Scientist: The target is an ECF-subfamily RNA polymerase sigma-70 factor from Bacteroidales.

Target sequence: MKAETFTSIVSQLRPRLLNLALQFNADFDIAEDAVQEALMRLWTAWEKLSEAKDAERLAIRLTKHACIDAYRKHQQTVELKDHTATINDDAIQEAELQNALEQVVATLPPAERRLWTMFSEAQMDSAQIAAATGIAIRSVSTMLSCARHHIVESLKKGGIL

Starting minibinder: SKKRKAMPEGFKKLAAVAKRYFKGRGRARFEFNYFLDKALADAVKASKKGEEKREEGIEKIRKVIEEFIDDEETAEEILEAAEIMVDAA

The predicted pose of the binder on its target:
Amino acid sequence: MKAETFTSIVSQLRPRLLNLALQFNADFDIAEDAVQEALMRLWTAWEKLSEAKDAERLAIRLTKHACIDAYRKHQQTVELKDHTATINDDAIQEAELQNALEQVVATLPPAERRLWTMFSEAQMDSAQIAAATGIAIRSVSTMLSCARHHIVESLKKGGIL
Amino acid sequence: SKKRKAMPEGFKKLAAVAKRYFKGRGRARFEFNYFLDKALADAVKASKKGEEKREEGIEKIRKVIEEFIDDEETAEEILEAAEIMVDAA
């Protein structure tokens, strides 16, 4: 894809990517850092992408991975400060993280899994999901928050975080 | 290529300077990025139409920066990064 198209896609995507990142980390600074990392990685793959929809799907995936990476690094820093920390510099390859994430998502309760997929893959916010499903927007938000907690906790138990 | 490195370098510098300036003000950082992204996309499109249009686009970017950032040194750092991105696109 052309370099000039990249800035246009970034301007369209950043609000959606930030909303996704805030579901992983409520801290705006951490969320913005994750989005920035995802956009940097998107540029690295840019010329191999053929359609805007492929770029959007990849950006969402990269944002989820960057959020999980940021969470893991935050946990390692806290462990070091407590003097009980073991420095763990294991780098998670994108393929390994994607496989682990897919396995954990498959363990979500069916209703939560459906909404998480609409949010993470179809780029729908809570209002769009509520409109599409007939579920109250407050319930959608709660279910997405529960799904996030389940995913993060499961990745921690699996040693990914 | 040099063009491939210029874009991520501009992105990286812009993000680092904004992170420093807006530390602890994540909502303000988001609002700034939101308007700056739009001005950047417009300036990239304008730059393909000629140098006069490029300068008009850069001036719009400058106005966005000045609305959010009072420190002249910080504003110039961001503008330089933004110009690198416009020229790399």

Every structure and binding outcome here is computed rather than measured.

The binder's Phe11 rests against target Phe6, Val10 and Met40, its Lys19 pairs with Asp33, and its Ala41 touches Thr7. Is binding diminished in the F11I/K19F/A41Q variant?

Colleague: Yes, predicted binding is greatly diminished, so the starting design remains our reference. No reliable complex emerges. Removing the lysine's charge may contribute, but the substitutions cannot be separated.

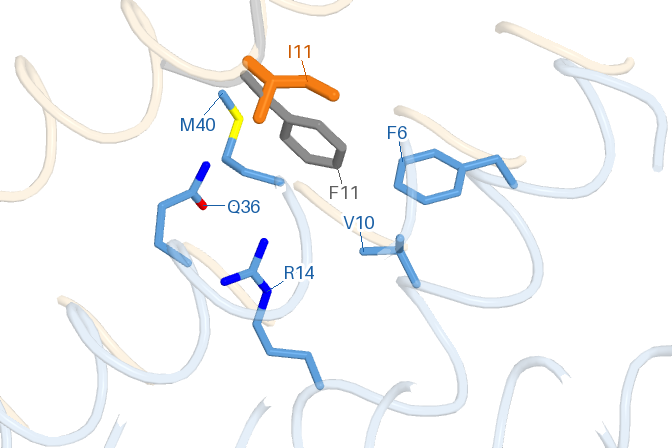
F11I on the reference's pose, with the old side chain gray, the new orange, and target Phe6, Val10 and Met40 blue. These views use one predicted model apiece and draw its polar contacts as dashes; the text follows the consensus of the predictions, so the two can differ.

Scientist: Binder Arg4 hydrogen-bonds to target Trp43 and Thr44 and pairs with Glu47. Might R4P make a weaker binder?

Colleague: Not weaker, just about equivalent in the prediction, and the reference stands. Proline makes no lasting contact, suggesting those interactions are dispensable.

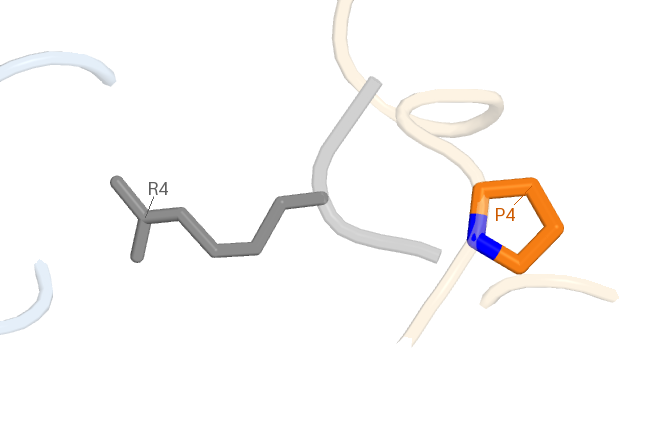
R4P, with no target residue near enough to draw.

Scientist: Binder Arg29 forms salt bridges with target Asp29 and Asp33, binder Asp37 forms one with Arg14, and binder Lys38 grazes Ser11. Tighter or looser after R29H/D37Y/K38Y?

Colleague: Looser, as modelled. The binder shifts, with the histidine against target Phe28 and Glu32 and the tyrosines against Ser11, Arg14 and Phe119. That packing probably cannot replace the lost salt bridges.

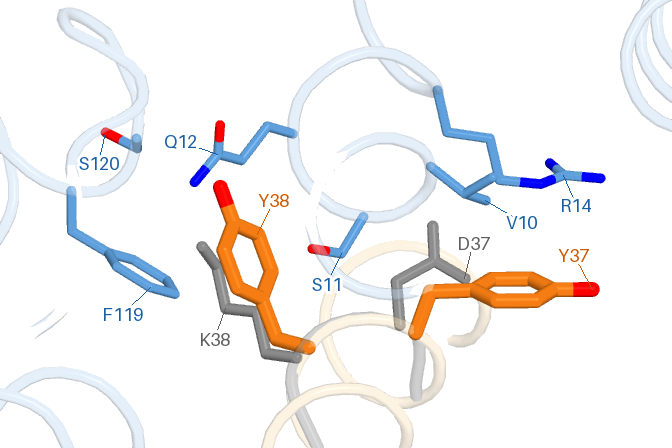
D37Y/K38Y near target Ser11, Arg14 and Phe119.

Scientist: R29Q/A41G/K48N changes the binder residues facing those aspartates, Thr7 and Glu4, respectively. Would it lose grip?

Colleague: Yes, its predicted grip loosens sharply, leaving no trustworthy pose. Neutral amides cannot form the original salt bridges, and glycine may destabilize the helix.

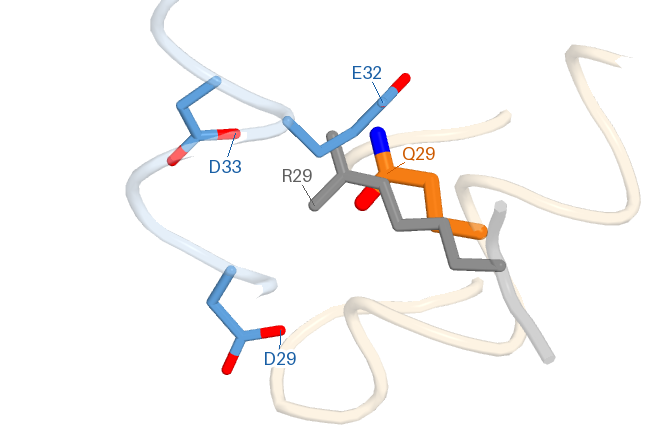
R29Q near target Asp29, Glu32 and Asp33.

Scientist: Binder Phe11 sits against target Phe6, Val10 and Met40, and binder Phe30 against Pro15 and Leu18. Does F11M/F30Y diminish binding?

Colleague: No, predicted binding is enhanced, making this the reference. The methionine touches target Phe6, Leu39 and Met40, while the tyrosine keeps Leu18. A flexible chain may fit that hydrophobic patch better, though either substitution could be responsible.

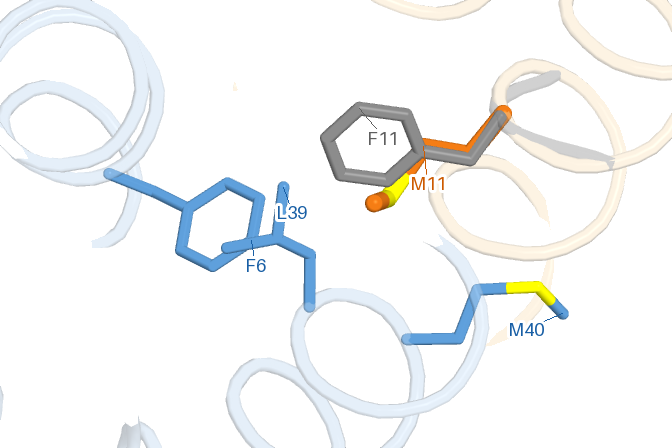
F11M near target Phe6, Leu39 and Met40.

Scientist: Pro8, in the binder's first helix, touches target Trp43. I wonder whether P8M makes a weaker binder.

Colleague: Stronger, in fact, by prediction, and it becomes the reference. Methionine reaches target Met40 as well as Trp43, and binder Met11 now meets Trp43 too. Fuller hydrophobic packing is a likely reason, perhaps with a steadier helix.

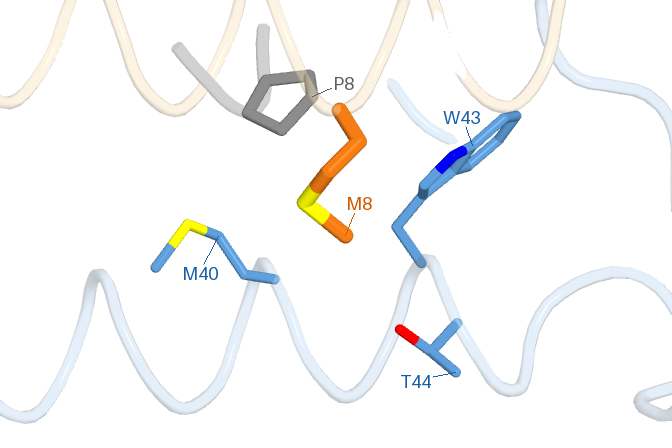
P8M near target Met40, Trp43 and Thr44.

Scientist: In the binder's second helix, Glu31 and Phe35 have no regular partners, while Tyr34 touches target Pro15. Tighter or looser after E31L/Y34N/F35R?

Colleague: Neither, really, in the model, so we keep the reference. The asparagine only brushes target Arg14 and Pro15, and the others remain unengaged. The tyrosine's packing apparently adds little.

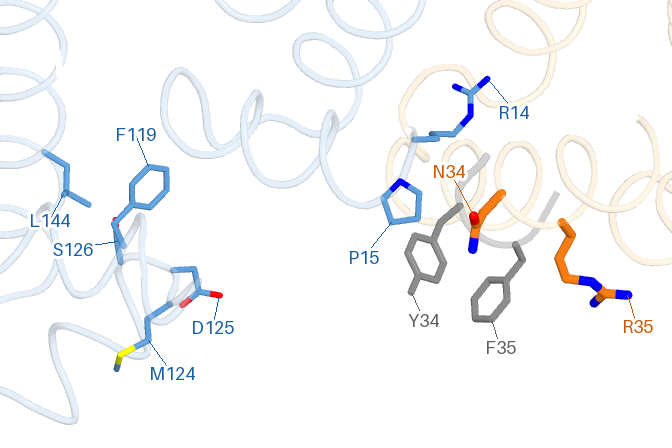
Y34N/F35R near target Arg14, Pro15 and Phe119.

Scientist: Binder Ala15 touches target Gln36, binder Arg27 touches Phe28, and binder Arg29 lies against Glu32 while pairing with Asp33. Would A15S/R27Q/R29L lose grip?

Colleague: Yes, its computed grip loosens greatly. The replacements still touch target Gln36, Phe28 and Glu32, but the Asp33 salt bridge disappears, a plausible cost on this acidic surface.

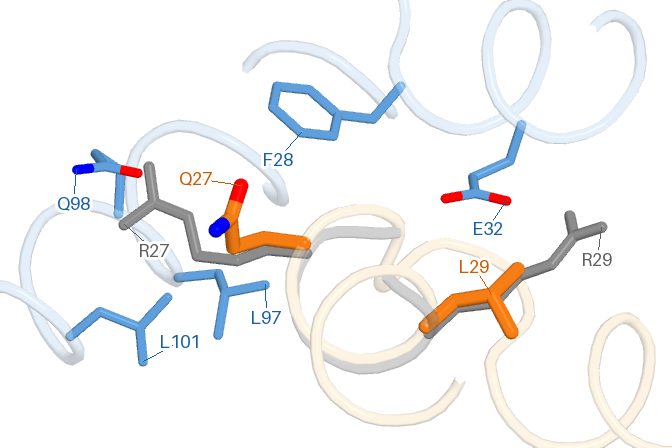
R27Q/R29L near target Phe28, Glu32 and Leu97.

Scientist: Glu80, in the binder's fourth helix, has no persistent target contact. Is binding diminished with E80N?

Colleague: No, predicted binding is essentially undiminished, and the reference stays. Asparagine is equally unengaged. Binder Phe35 picks up target Arg148 without evident benefit.

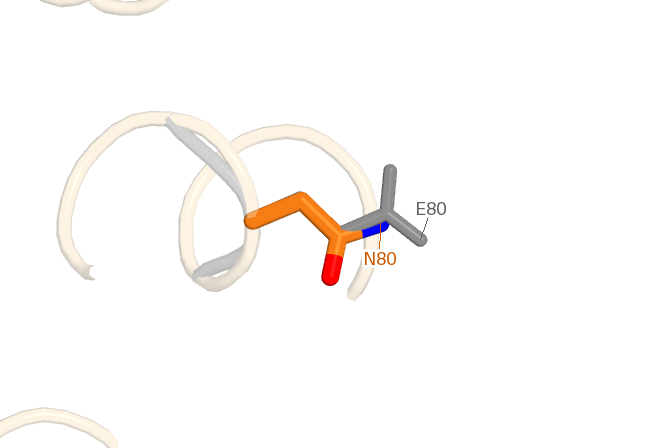
E80N, with no target residue close enough to show.

Scientist: Binder Met7 lies on target Trp43, and binder Ala15 on Gln36. Can you tell me whether M7R/A15R weakens binding?

Colleague: Yes, it is predicted to be much weaker. The arginines pair with target Glu47 and Glu37, respectively, but the binder shifts. Their bulk and charge may disturb the first helix's fit, though the contacts alone don't explain the drop.

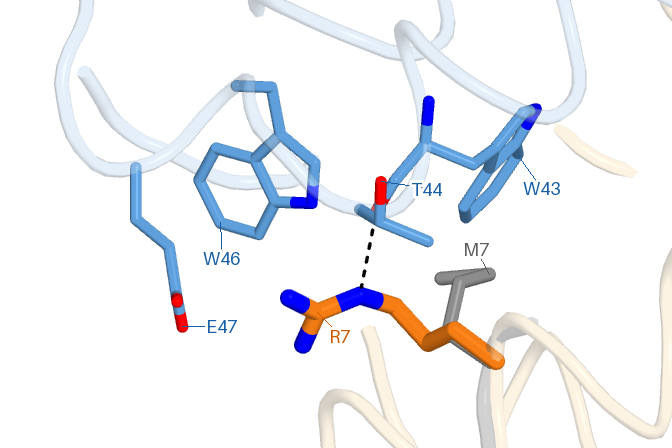
M7R near target Trp43, Trp46 and Glu47.

Scientist: Binder Gly26 skims target Phe28 and Asp29, binder Asp37 pairs with Arg14, and binder Lys38 grazes Ser11. Tighter or looser after G26K/D37F/K38E?

Colleague: Far looser, as computed. In a shifted pose, the new lysine meets target Phe28, the phenylalanine meets Val10 and Arg14, and the glutamate grazes Ser11. Losing the Arg14 salt bridge is again a suspect.

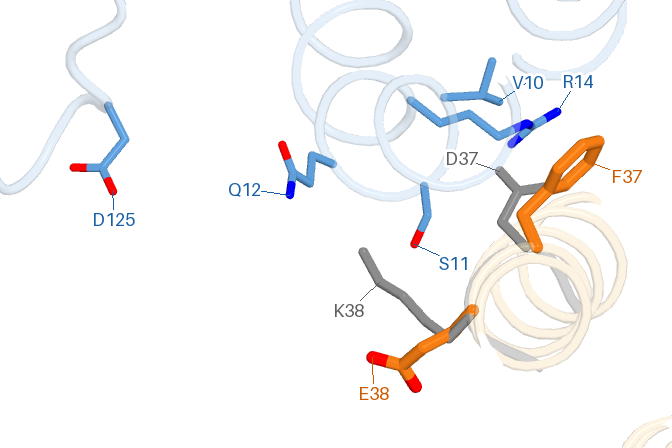
D37F/K38E near target Val10, Ser11 and Arg14.

Scientist: Binder Glu31 and Lys63 lack steady partners, and binder Tyr34 touches target Pro15. Would E31L/Y34R/K63E lose grip?

Colleague: No, its predicted grip tightens, and it becomes the reference. The leucine meets target Leu161, and the arginine keeps Pro15 while hydrogen-bonding to Gln98. From the third helix, the glutamate hydrogen-bonds to target Ser145 and pairs with Arg148. The broader interface probably helps, though no substitution earns credit alone.

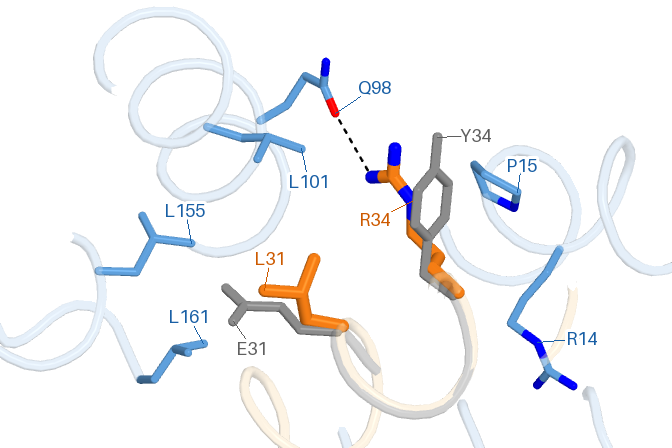
E31L/Y34R near target Pro15, Gln98 and Leu161.

Scientist: Binder Leu31 now touches target Leu161. Does L31Y diminish binding?

Colleague: No, modelled binding is about the same, so leucine stays. Tyrosine hydrogen-bonds to the target's Leu97 backbone and reaches Leu101, Leu155, Ile160 and Leu161. However, binder Arg27 and Arg29 lose contacts, possibly cancelling the gain.

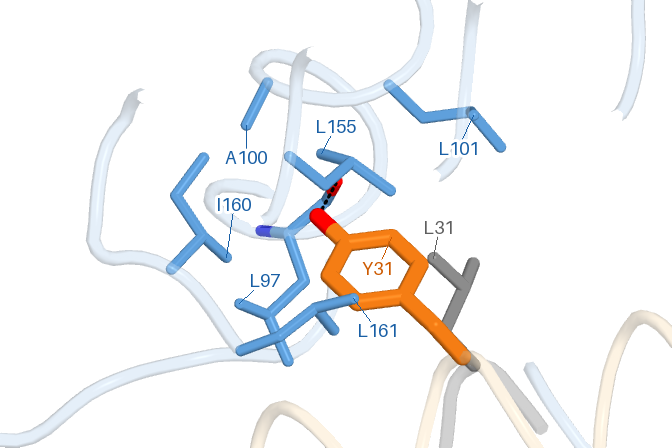
L31Y near target Leu97, Leu101, Leu155, Ile160 and Leu161.

Scientist: Binder Met7, Ala28 and Ala89 touch target Trp43, Leu161 and Ala3, respectively. Might M7F/A28L/A89S make a weaker binder?

Colleague: Just a comparable one, by prediction, leaving the reference unchanged. The phenylalanine adds target Phe6 and Thr7, the leucine adds Leu97, and the serine scarcely reaches Ala3. Losses at binder Met11, Arg27 and Arg29 may offset the additions.

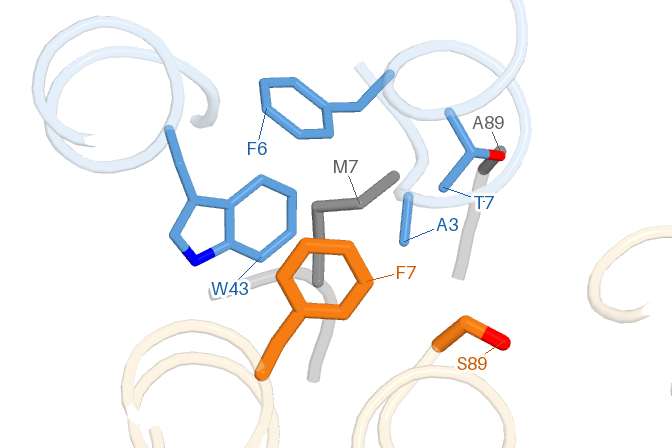
M7F/A89S near target Ala3, Phe6, Thr7 and Trp43.

Scientist: Binder Phe35 now nestles against target Trp116, Arg148 and Val152, binder Ala41 touches Thr7, and binder Asp42 sits beside the like-charged Asp125. Tighter or looser after F35Y/A41P/D42K?

Colleague: Looser, the model says. The replacements keep those neighbours, and proline adds target Ser8, but binder Tyr30 and Arg34 lose contacts. Proline may distort the second helix, outweighing any relief of charge repulsion.

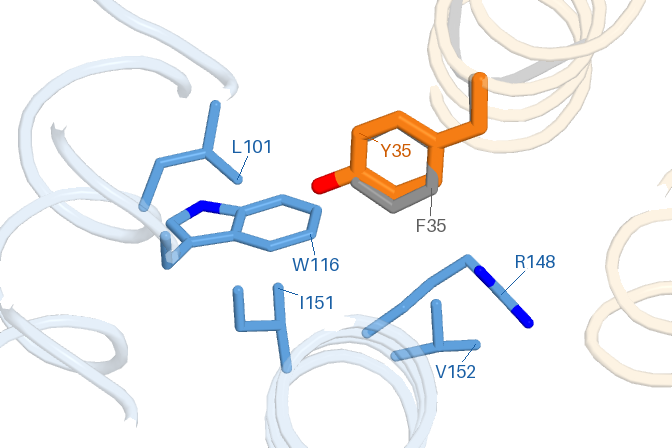
F35Y near target Trp116, Arg148 and Val152.

Scientist: Binder Lys19 pairs with target Asp33, binder Lys38 contacts Phe119 and the Met124 backbone, and binder Glu63 engages Ser145 and Arg148. Would K19R/K38L/E63D lose grip?

Colleague: Yes, its grip is expected to loosen. The arginine keeps target Asp33 and the leucine keeps Phe119, but the Met124 hydrogen bond goes, and the shorter aspartate hardly reaches Arg148. Those missing polar contacts probably matter.

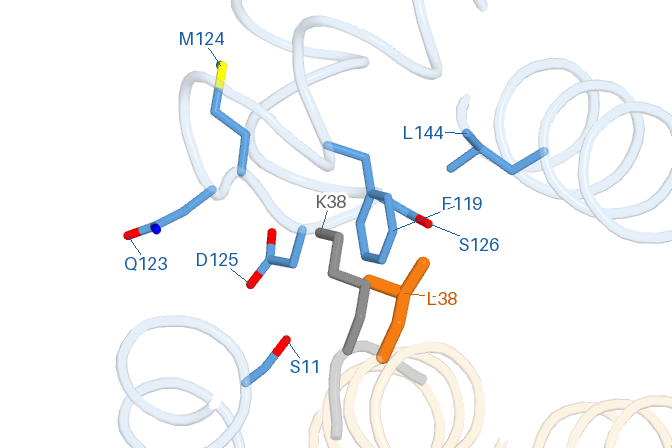
K38L near target Phe119, Gln123 and Met124.

Scientist: Which design is best overall?

Colleague: The one carrying P8M/F11M/F30Y/E31L/Y34R/K63E. It has a confidently modelled interface and is predicted to bind far better than the start.

Final sequence: SKKRKAMMEGMKKLAAVAKRYFKGRGRARYLFNRFLDKALADAVKASKKGEEKREEGIEKIREVIEEFIDDEETAEEILEAAEIMVDAA

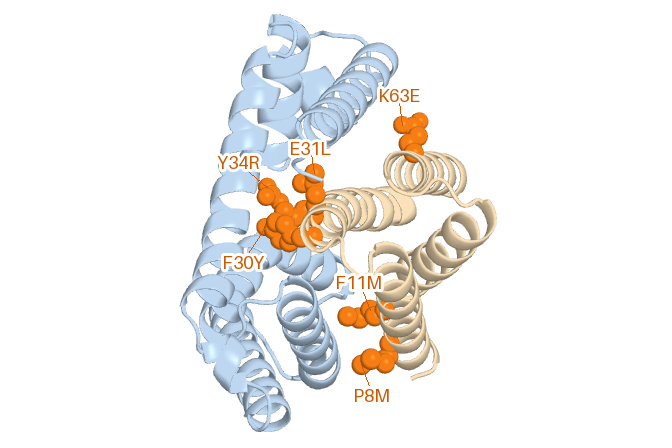
The final complex, with the target pale blue, the binder pale orange and substituted side chains as orange spheres.

Scientist: So what does this target want from a binder?

Colleague: The predictions favor flexible hydrophobic side chains at binder positions 8 and 11, covering the target patch around Met40 and Trp43. Only Met8's benefit is isolated, so the rest is inferred from combined substitutions.

They also favor complementary charges: binder Lys19 and Arg29 facing the target's Asp29 and Asp33 patch, binder Asp37 facing target Arg14, and binder Glu63, long enough to reach target Arg148. Along the binder's second helix, Tyr30, Leu31 and Phe35 supply packing, while Arg34 and Lys38 donate hydrogen bonds.

They disfavor variants that remove those salt bridges, enlarge binder Ala15 or replace binder Ala41. Extra contacts bring no predicted gain in several variants that give up existing ones.